Target, the addiction module toxin RelE from Methanosphaera cuniculi: MVKNTENYSFRYDEQFCKEFNKIIKKRKCPSLKEDFELFKKDIIDDFDEGKLPKKYHRIAGLDSCVTVPAFIVKDFRCHGIKRGKKSGFRIVFLLLDSEVFYFTEIYYKGNKEIEDKERINKLFRNRRK

Starting binder, a nanobody (VHH) of 125 residues: QVQLVESGGGVVQPGRSLRLSCAASGSISNIDEMGWYRQAPGKQRELVASISTLADFTNYADSVKGRFTISRDNSKNTMYLQMNSLKPEDTAVYYCYAAPKPVGGITVRRDDYYWGQGTQVTVSS

The two are predicted to dock like this:
């Protein structure tokens, strides 16, 4: 019985979607769609175990209004890029109520050094719960 | 709030096609996913297809892959489900839904989705 354990869902921030599509459009990662689907399967398995592998780095330095864990993944691989130009894509997500992976950002580390924490903070501002 | 109106259901013979429509109105800017569930008598409501409102992320139940296609017309705030090669097993009430964006870290559960009233699809064997 494979289908009845769908306790997780995936949601995508507006800016994440723009960044994702830009990577495809500019052909920076031709295999991005397939690689991301594999990544989503891995993330479900990894979080289903209850013990987090080291590849999911907890993001610190967020505003106190951010009441959910945020993670950055630094080992996302784009298999369509030749070895000499290794993947350096970073994926940022929030885990909402232990059930929803909310993707906020995807970027190439050659273009920027750290994730956009303010994007995360803004999602929680104007909420007082 | 968001109102959803389905149309396009009916009775068809196996192998034929139907196209469902779901028109959305109201506070649609806070919606990031739309799609269809279906429910046959005596069965649980199951996801048929979903589409992100912001990108090309679609999802299909295995039982409909290759036969059904979900799409959106952004100019009309309308979502479509093209159902080809219909089988008697596709007989169900089809419900369109719209899921609000997560806000303040709150999980968006199915109880928090907006739902249409449903449209009957009957594929007579």

The site on RelE combined strands and helices. The strands supplied F10, R11, Y12, L96, V100 and Y102, while the helices contributed E14, C17, a cluster of phenylalanines (F16, F20 and F36), K40, and the hydrophobic pair L123 and F124. Residues are numbered sequentially along each chain, not by an antibody scheme. The structures here were modeled, and every effect on binding is a prediction drawn from them, not a measurement.

In the starting nanobody, D32 of CDR1 formed a salt bridge with the target's R11. CDR2 made nonpolar contacts: L54 and A55 lay against the target's C17, and F57 sat among its Y12, F16, C17, F20 and F36. In CDR3, the backbone at A99 and P100 hydrogen bonded to the target's R11, K101 paired with its E14, P102 rested on its R11, L96 and Y102, and T107 hydrogen bonded to its D97. This design began as the current lead, the one on which each round's edits were made and against which they were judged.

The first round made K101Y in CDR3. In terms of binding, it was predicted to be a large step backward from the current lead. The binder's lysine had formed a salt bridge with the target's E14, and the tyrosine variant could not be placed on the target with any confidence. Tyrosine can donate a hydrogen bond but carries no positive charge, so losing the ion pair is a plausible cause. The lysine stayed.

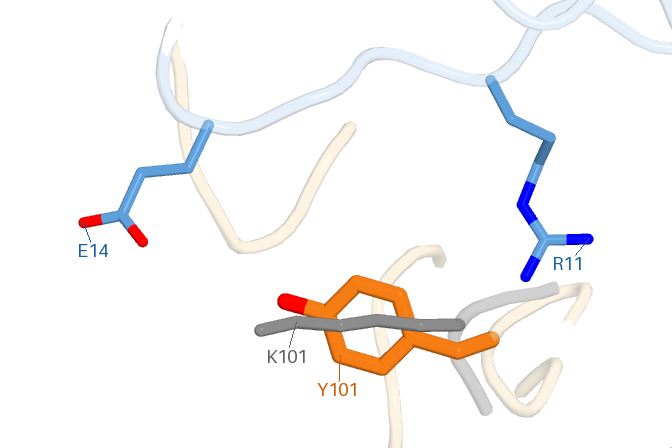
K101Y near the target's R11 and E14, with the old side chain in gray, the new one in orange and target residues in blue. The close-ups each come from a single predicted structure, whose polar contacts are dashed; the text goes by what most predictions agree on, which may be fewer bonds.

The next round tried G104K, further along CDR3. The variant looked, in the prediction, like a worse binder than the current lead. The glycine had only grazed the target's L123 and F124, and with lysine no reliable binding mode emerged. So little contact does not explain the loss, though the loop may have depended on glycine's small size or backbone freedom. The edit was dropped.

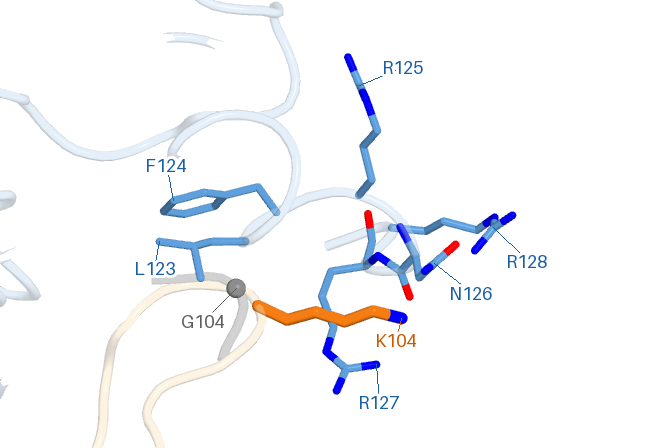
G104K, laid onto the earlier design's pose, with target residues L123 through R128.

G104S put a serine at the same position. Predicted engagement of the target waned. Where glycine had brushed L123 and F124, serine lay against the target's R127 and hydrogen bonded to it. The binder also shifted, bringing its E33 against the target's R11 but breaking both the K101 salt bridge to E14 and the T107 hydrogen bonds to D97. The new contacts apparently did not repay those losses, a reminder to inspect the whole interface after a local edit. Glycine was retained.

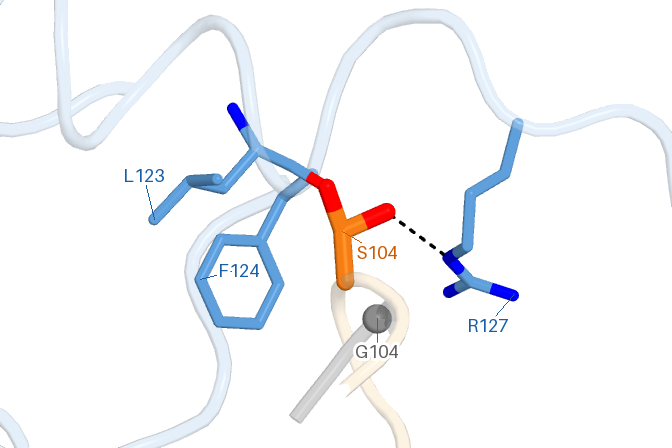
G104S with the target's L123, F124 and R127.

The following round made K101D. For binding, this was computed to be a major setback relative to the current lead. The model gave no dependable pose to replace the one in which lysine paired with the target's E14. Aspartate is shorter and would offer a negative charge to another carboxylate. Since the neutral tyrosine had also fared badly, the simplest inference was that this position needed its positive charge. The lead was unchanged.

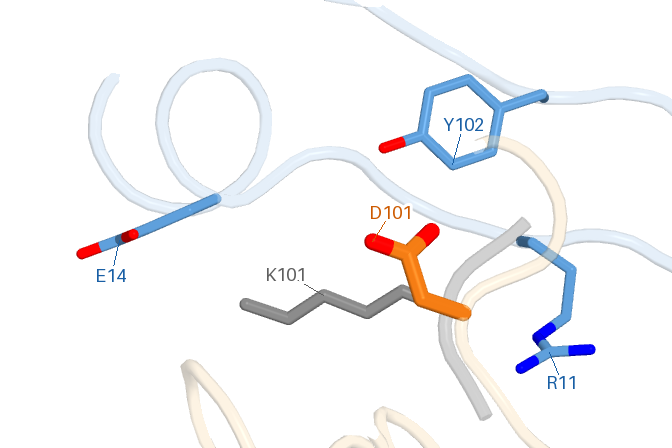
K101D with the target's R11, E14 and Y102.

L54R/K101Y/G104V combined a CDR2 edit with two in CDR3. This variant looked like a far worse binder than the current lead in the modeling. The original leucine had rested on the target's E14 and C17, the lysine had paired with E14, and the glycine had been close to L123 and F124. The variant's position on the target was too uncertain to read new contacts. K101Y had caused a large loss by itself, so the round said little about the other two edits, and none was kept.

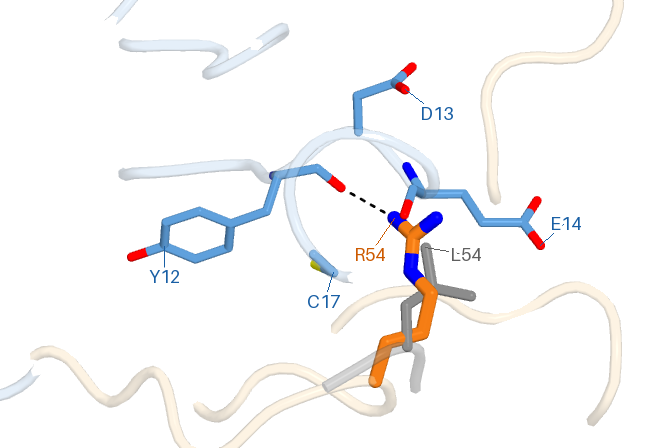
L54R with the target's Y12, D13, E14 and C17.

L54V/G104P/G105I came next. Engagement of the target was predicted to weaken. Valine shortened the side chain facing the target's E14 and C17, while proline and isoleucine replaced adjacent glycines that had made only faint contact, G104 with L123 and F124, and G105 with V68, L96, D97 and F124. No trustworthy pose resulted. Both glycine replacements restrict the backbone, which fits the idea that this turn needed freedom, but the three effects could not be separated. The starting design remained the lead.

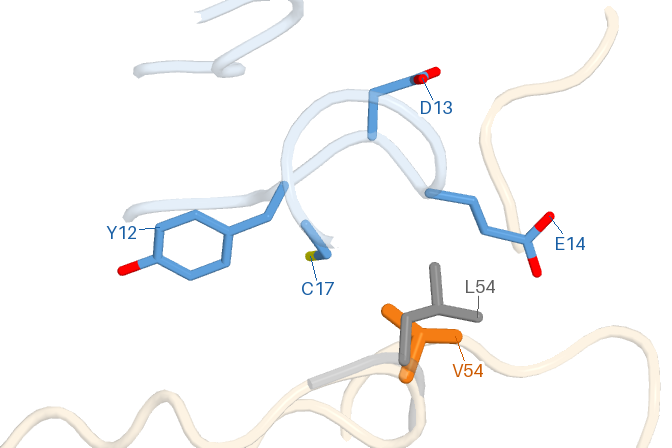
L54V with the target's Y12, D13, E14 and C17.

The next edit was N59D, in CDR2. In terms of predicted binding, it was an improvement over the current lead. The asparagine had made no lasting contact. Aspartate, almost the same shape but charged, formed a salt bridge with the target's K40, hydrogen bonded to Y12 and lay against F10. It also came near the target's E37, a like charge that the new pairing seemingly outweighed.

The binder settled differently as well. Its I106 moved onto the target's L96, L123 and F124, while its P102 left L96 and its T107 lost the hydrogen bonds to D97. The gain may therefore have reflected both the added ion pair and this hydrophobic packing. The N59D variant became the current lead.

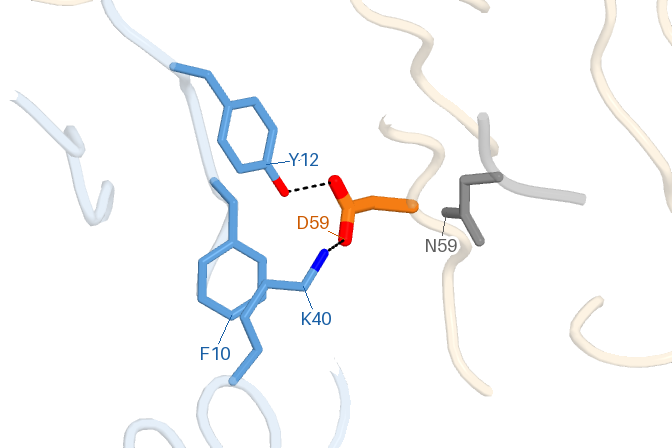
N59D with the target's F10, Y12 and K40.

V108S was then made in CDR3. The variant looked like a better binder than the current lead, as modeled. Valine had touched the target's L96 and V100. Serine kept those contacts and also reached D97, forming a hydrogen bond with it. A small hydroxyl side chain plausibly suits this spot, where hydrophobic residues border an acidic one, and it supplied D97 with a partner in place of T107. The edit was carried forward alongside N59D.

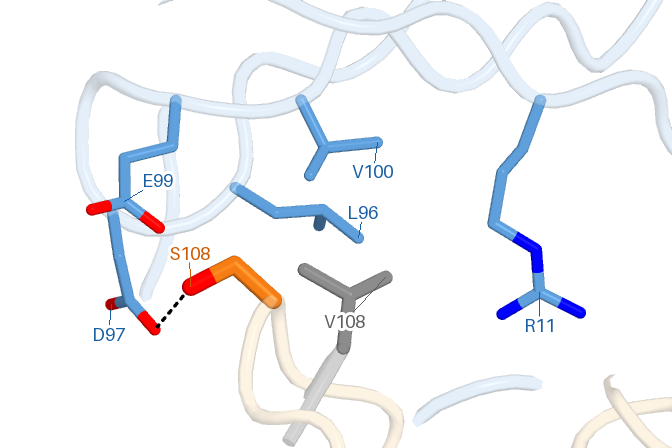
V108S with the target's R11, L96, D97, E99 and V100.

E33Q/F57L/T107S changed one residue in each CDR. Computed engagement of the target intensified. The binder's E33 had made only glancing contact with the target's F10 and R11, whereas glutamine, whose amide can donate a hydrogen bond, bonded to the backbone of F10. Leucine at 57 kept the target's Y12, F20 and F36 but gave up F16 and C17. Position 107 stayed peripheral, with threonine skimming L96 and D97 and serine skimming only L96.

Elsewhere, the binder's framework L47 met the target's S9 and its D56 met the target's K33, while a backbone hydrogen bond between binder G105 and target L123 disappeared. No variant isolated any of the three edits, so the credit belonged to the set, and all entered the current lead.

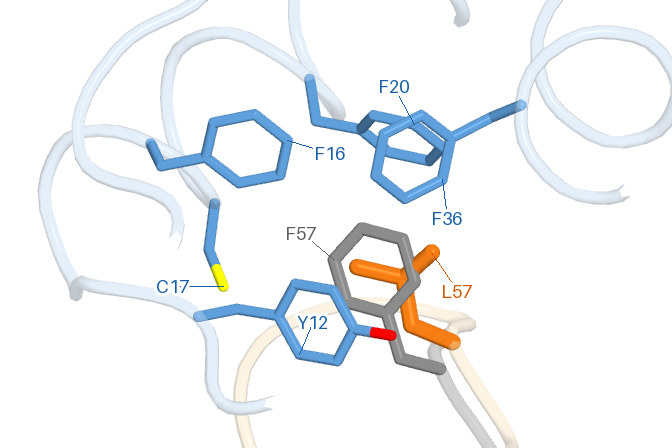
F57L with the target's Y12, F16, C17, F20 and F36.

The round after that tested P100W in CDR3. Its expected effect on binding was neither a gain nor a loss relative to the current lead. Proline and tryptophan both hydrogen bonded to the target's R11 through the backbone, and the large indole added no contact of its own. The binder's Y113 came against R11, while its S108 lost touch with the target's L96 and D97, changes that may have offset each other. Proline stayed.

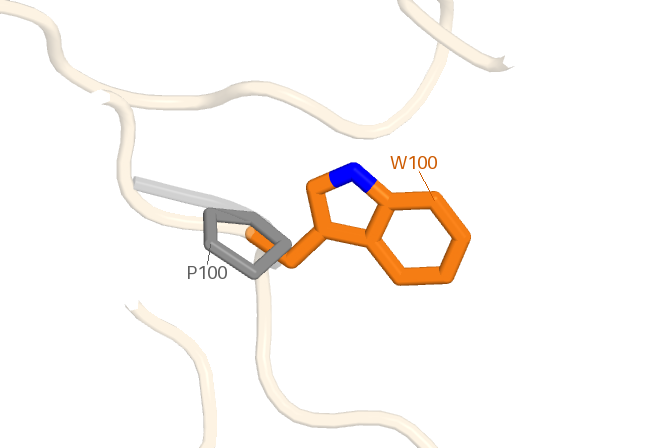
P100W, with no target residue close enough to be drawn.

Q33Y followed, in CDR1. The variant was predicted to be a much worse binder than the current lead. Tyrosine lay against the target's R11 and gave up glutamine's hydrogen bond to the F10 backbone. The binder's D32 lost its salt bridge with R11 and its L47 left the target's S9. A new backbone hydrogen bond from binder S107 to R11, and the easing of the like-charge contact between binder D59 and target E37, evidently did not compensate. The bulky ring probably disturbed a region that the slimmer glutamate and glutamine had left intact. Glutamine was kept.

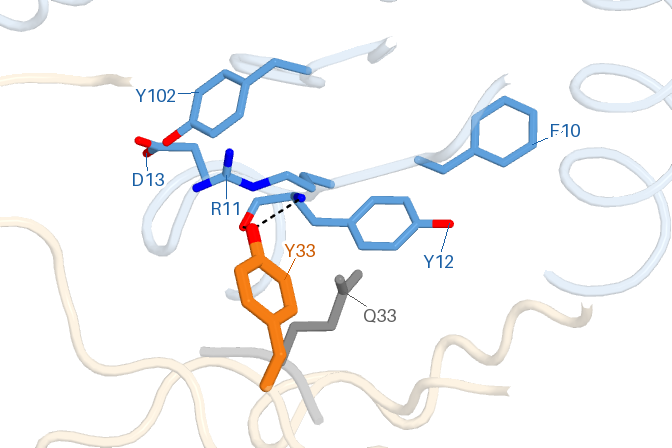
Q33Y with the target's F10, R11, Y12, D13 and Y102.

P102L was the next CDR3 edit. Modeled engagement of the target persisted essentially unchanged. The binder's proline had rested on the target's Y102, and leucine kept that contact while extending to R11. Meanwhile, binder I106 lost its contact with Y102 and binder S108 stopped packing against D97. The position seemed to accept either nonpolar side chain, with contacts redistributed to no net benefit. The lead kept its proline.

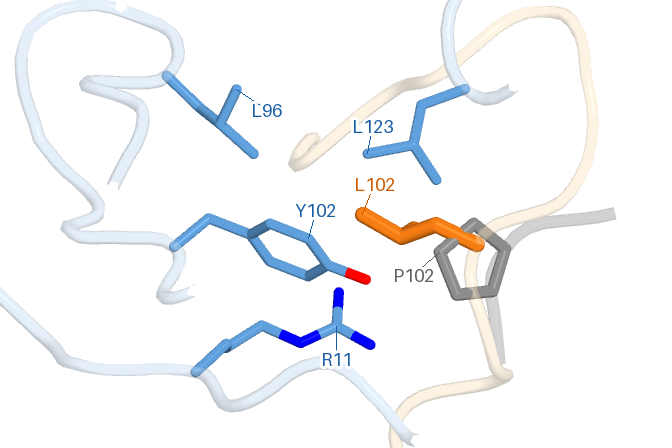
P102L with the target's R11, L96, Y102 and L123.

L54R/A55S/K101L altered CDR2 and CDR3 together. In binding terms, it was predicted to fall far behind the current lead. There, L54 lay against the target's E14 and C17 and hydrogen bonded to N21 through its backbone, A55 touched C17, and K101 both packed against and paired with E14. The variant could not be positioned reliably. Losing the lysine's charge again coincided with a large drop, although making the surface opposite C17 more polar may have contributed. All three edits were discarded.

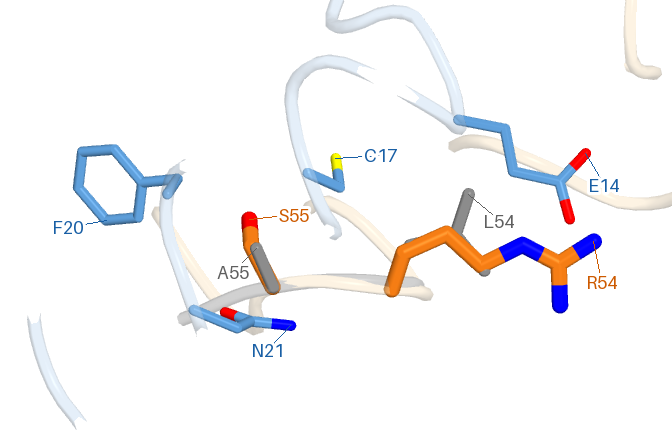
L54R and A55S, laid onto the earlier design's pose, with the target's E14, C17, F20 and N21.

D32K/L54I/A99K made one change in each CDR. By prediction, this variant looked far worse as a binder than the current lead. D32 had formed a salt bridge with the target's R11, A99 had lightly touched the same arginine, and L54 had contacted E14, C17 and N21. The model did not settle on a credible complex. Removing the acidic partner of R11 and placing two lysines near it would be expected to cause repulsion, but that remains an inference, and the branched isoleucine might also have fitted poorly. The lead stood.

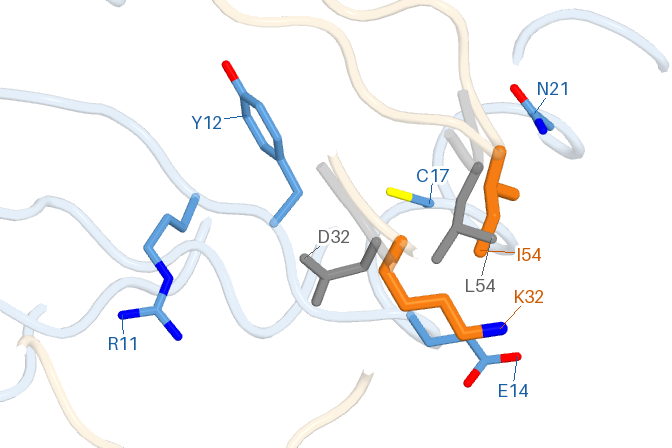
L54I and D32K with the target's R11, Y12, E14, C17 and N21.

I106L swapped a CDR3 side chain for its isomer. Engagement of the target was predicted to hold about level. Like isoleucine, leucine nestled against the target's L96, Y102, L123 and F124 and kept a backbone-to-backbone hydrogen bond with L123. The binder's G105 regained its own backbone bond to L123, with no evident benefit. This hydrophobic patch appeared indifferent to where the side chain branched, and isoleucine was retained.

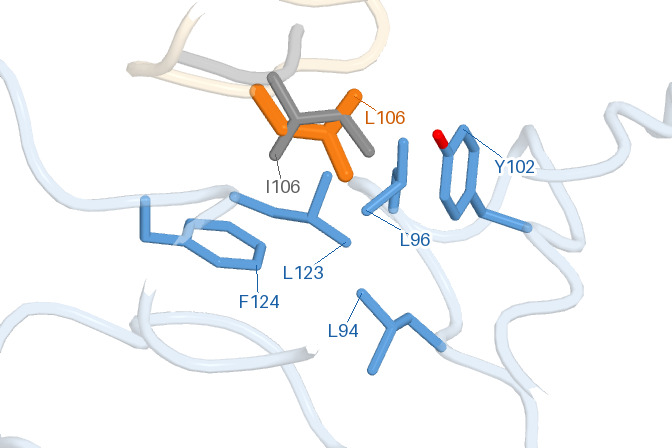
I106L with the target's L94, L96, Y102, L123 and F124.

The best design overall carried E33Q/F57L/N59D/T107S/V108S. It was predicted to bind far better than the starting nanobody, and its interface was modeled with confidence.

Final sequence: QVQLVESGGGVVQPGRSLRLSCAASGSISNIDQMGWYRQAPGKQRELVASISTLADLTDYADSVKGRFTISRDNSKNTMYLQMNSLKPEDTAVYYCYAAPKPVGGISSRRDDYYWGQGTQVTVSS

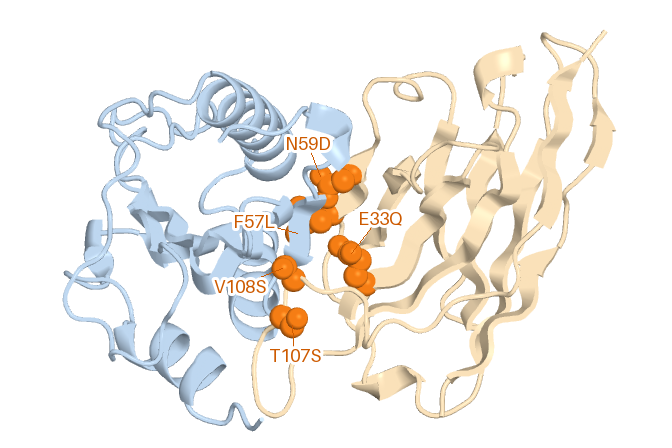
The whole final complex, with the target in pale blue, the binder in pale orange and the side chains that differ from the start as orange spheres.

For this target, the predictions favor a binder that matches its charges: lysine at 101 opposite the target's E14, aspartate at 59 opposite its K40 and Y12, and aspartate at 32 opposite its R11. The final model also paired binder D56 with target K33 and binder R110 with target E99, though neither position was varied. Among neutral polar residues, the predictions favor serine at 108 for the target's D97 and support glutamine at 33 for its F10 backbone.

The modeled hydrophobic contacts call for isoleucine or leucine at 106, against the target's L96, Y102, L123 and F124, and a nonpolar residue at 57, against its Y12, F20 and F36. Leucine at 57, like glutamine at 33, was gained only as part of a set. The binder's L54 and A55 covered the target's C17, but were never changed alone. Added bulk at binder positions 100 and 102 brought no predicted gain. The predictions argue against removing the positive charge at 101, replacing the glycine at 104 or putting tyrosine at 33, and, less directly, against placing positive charges beside the target's R11.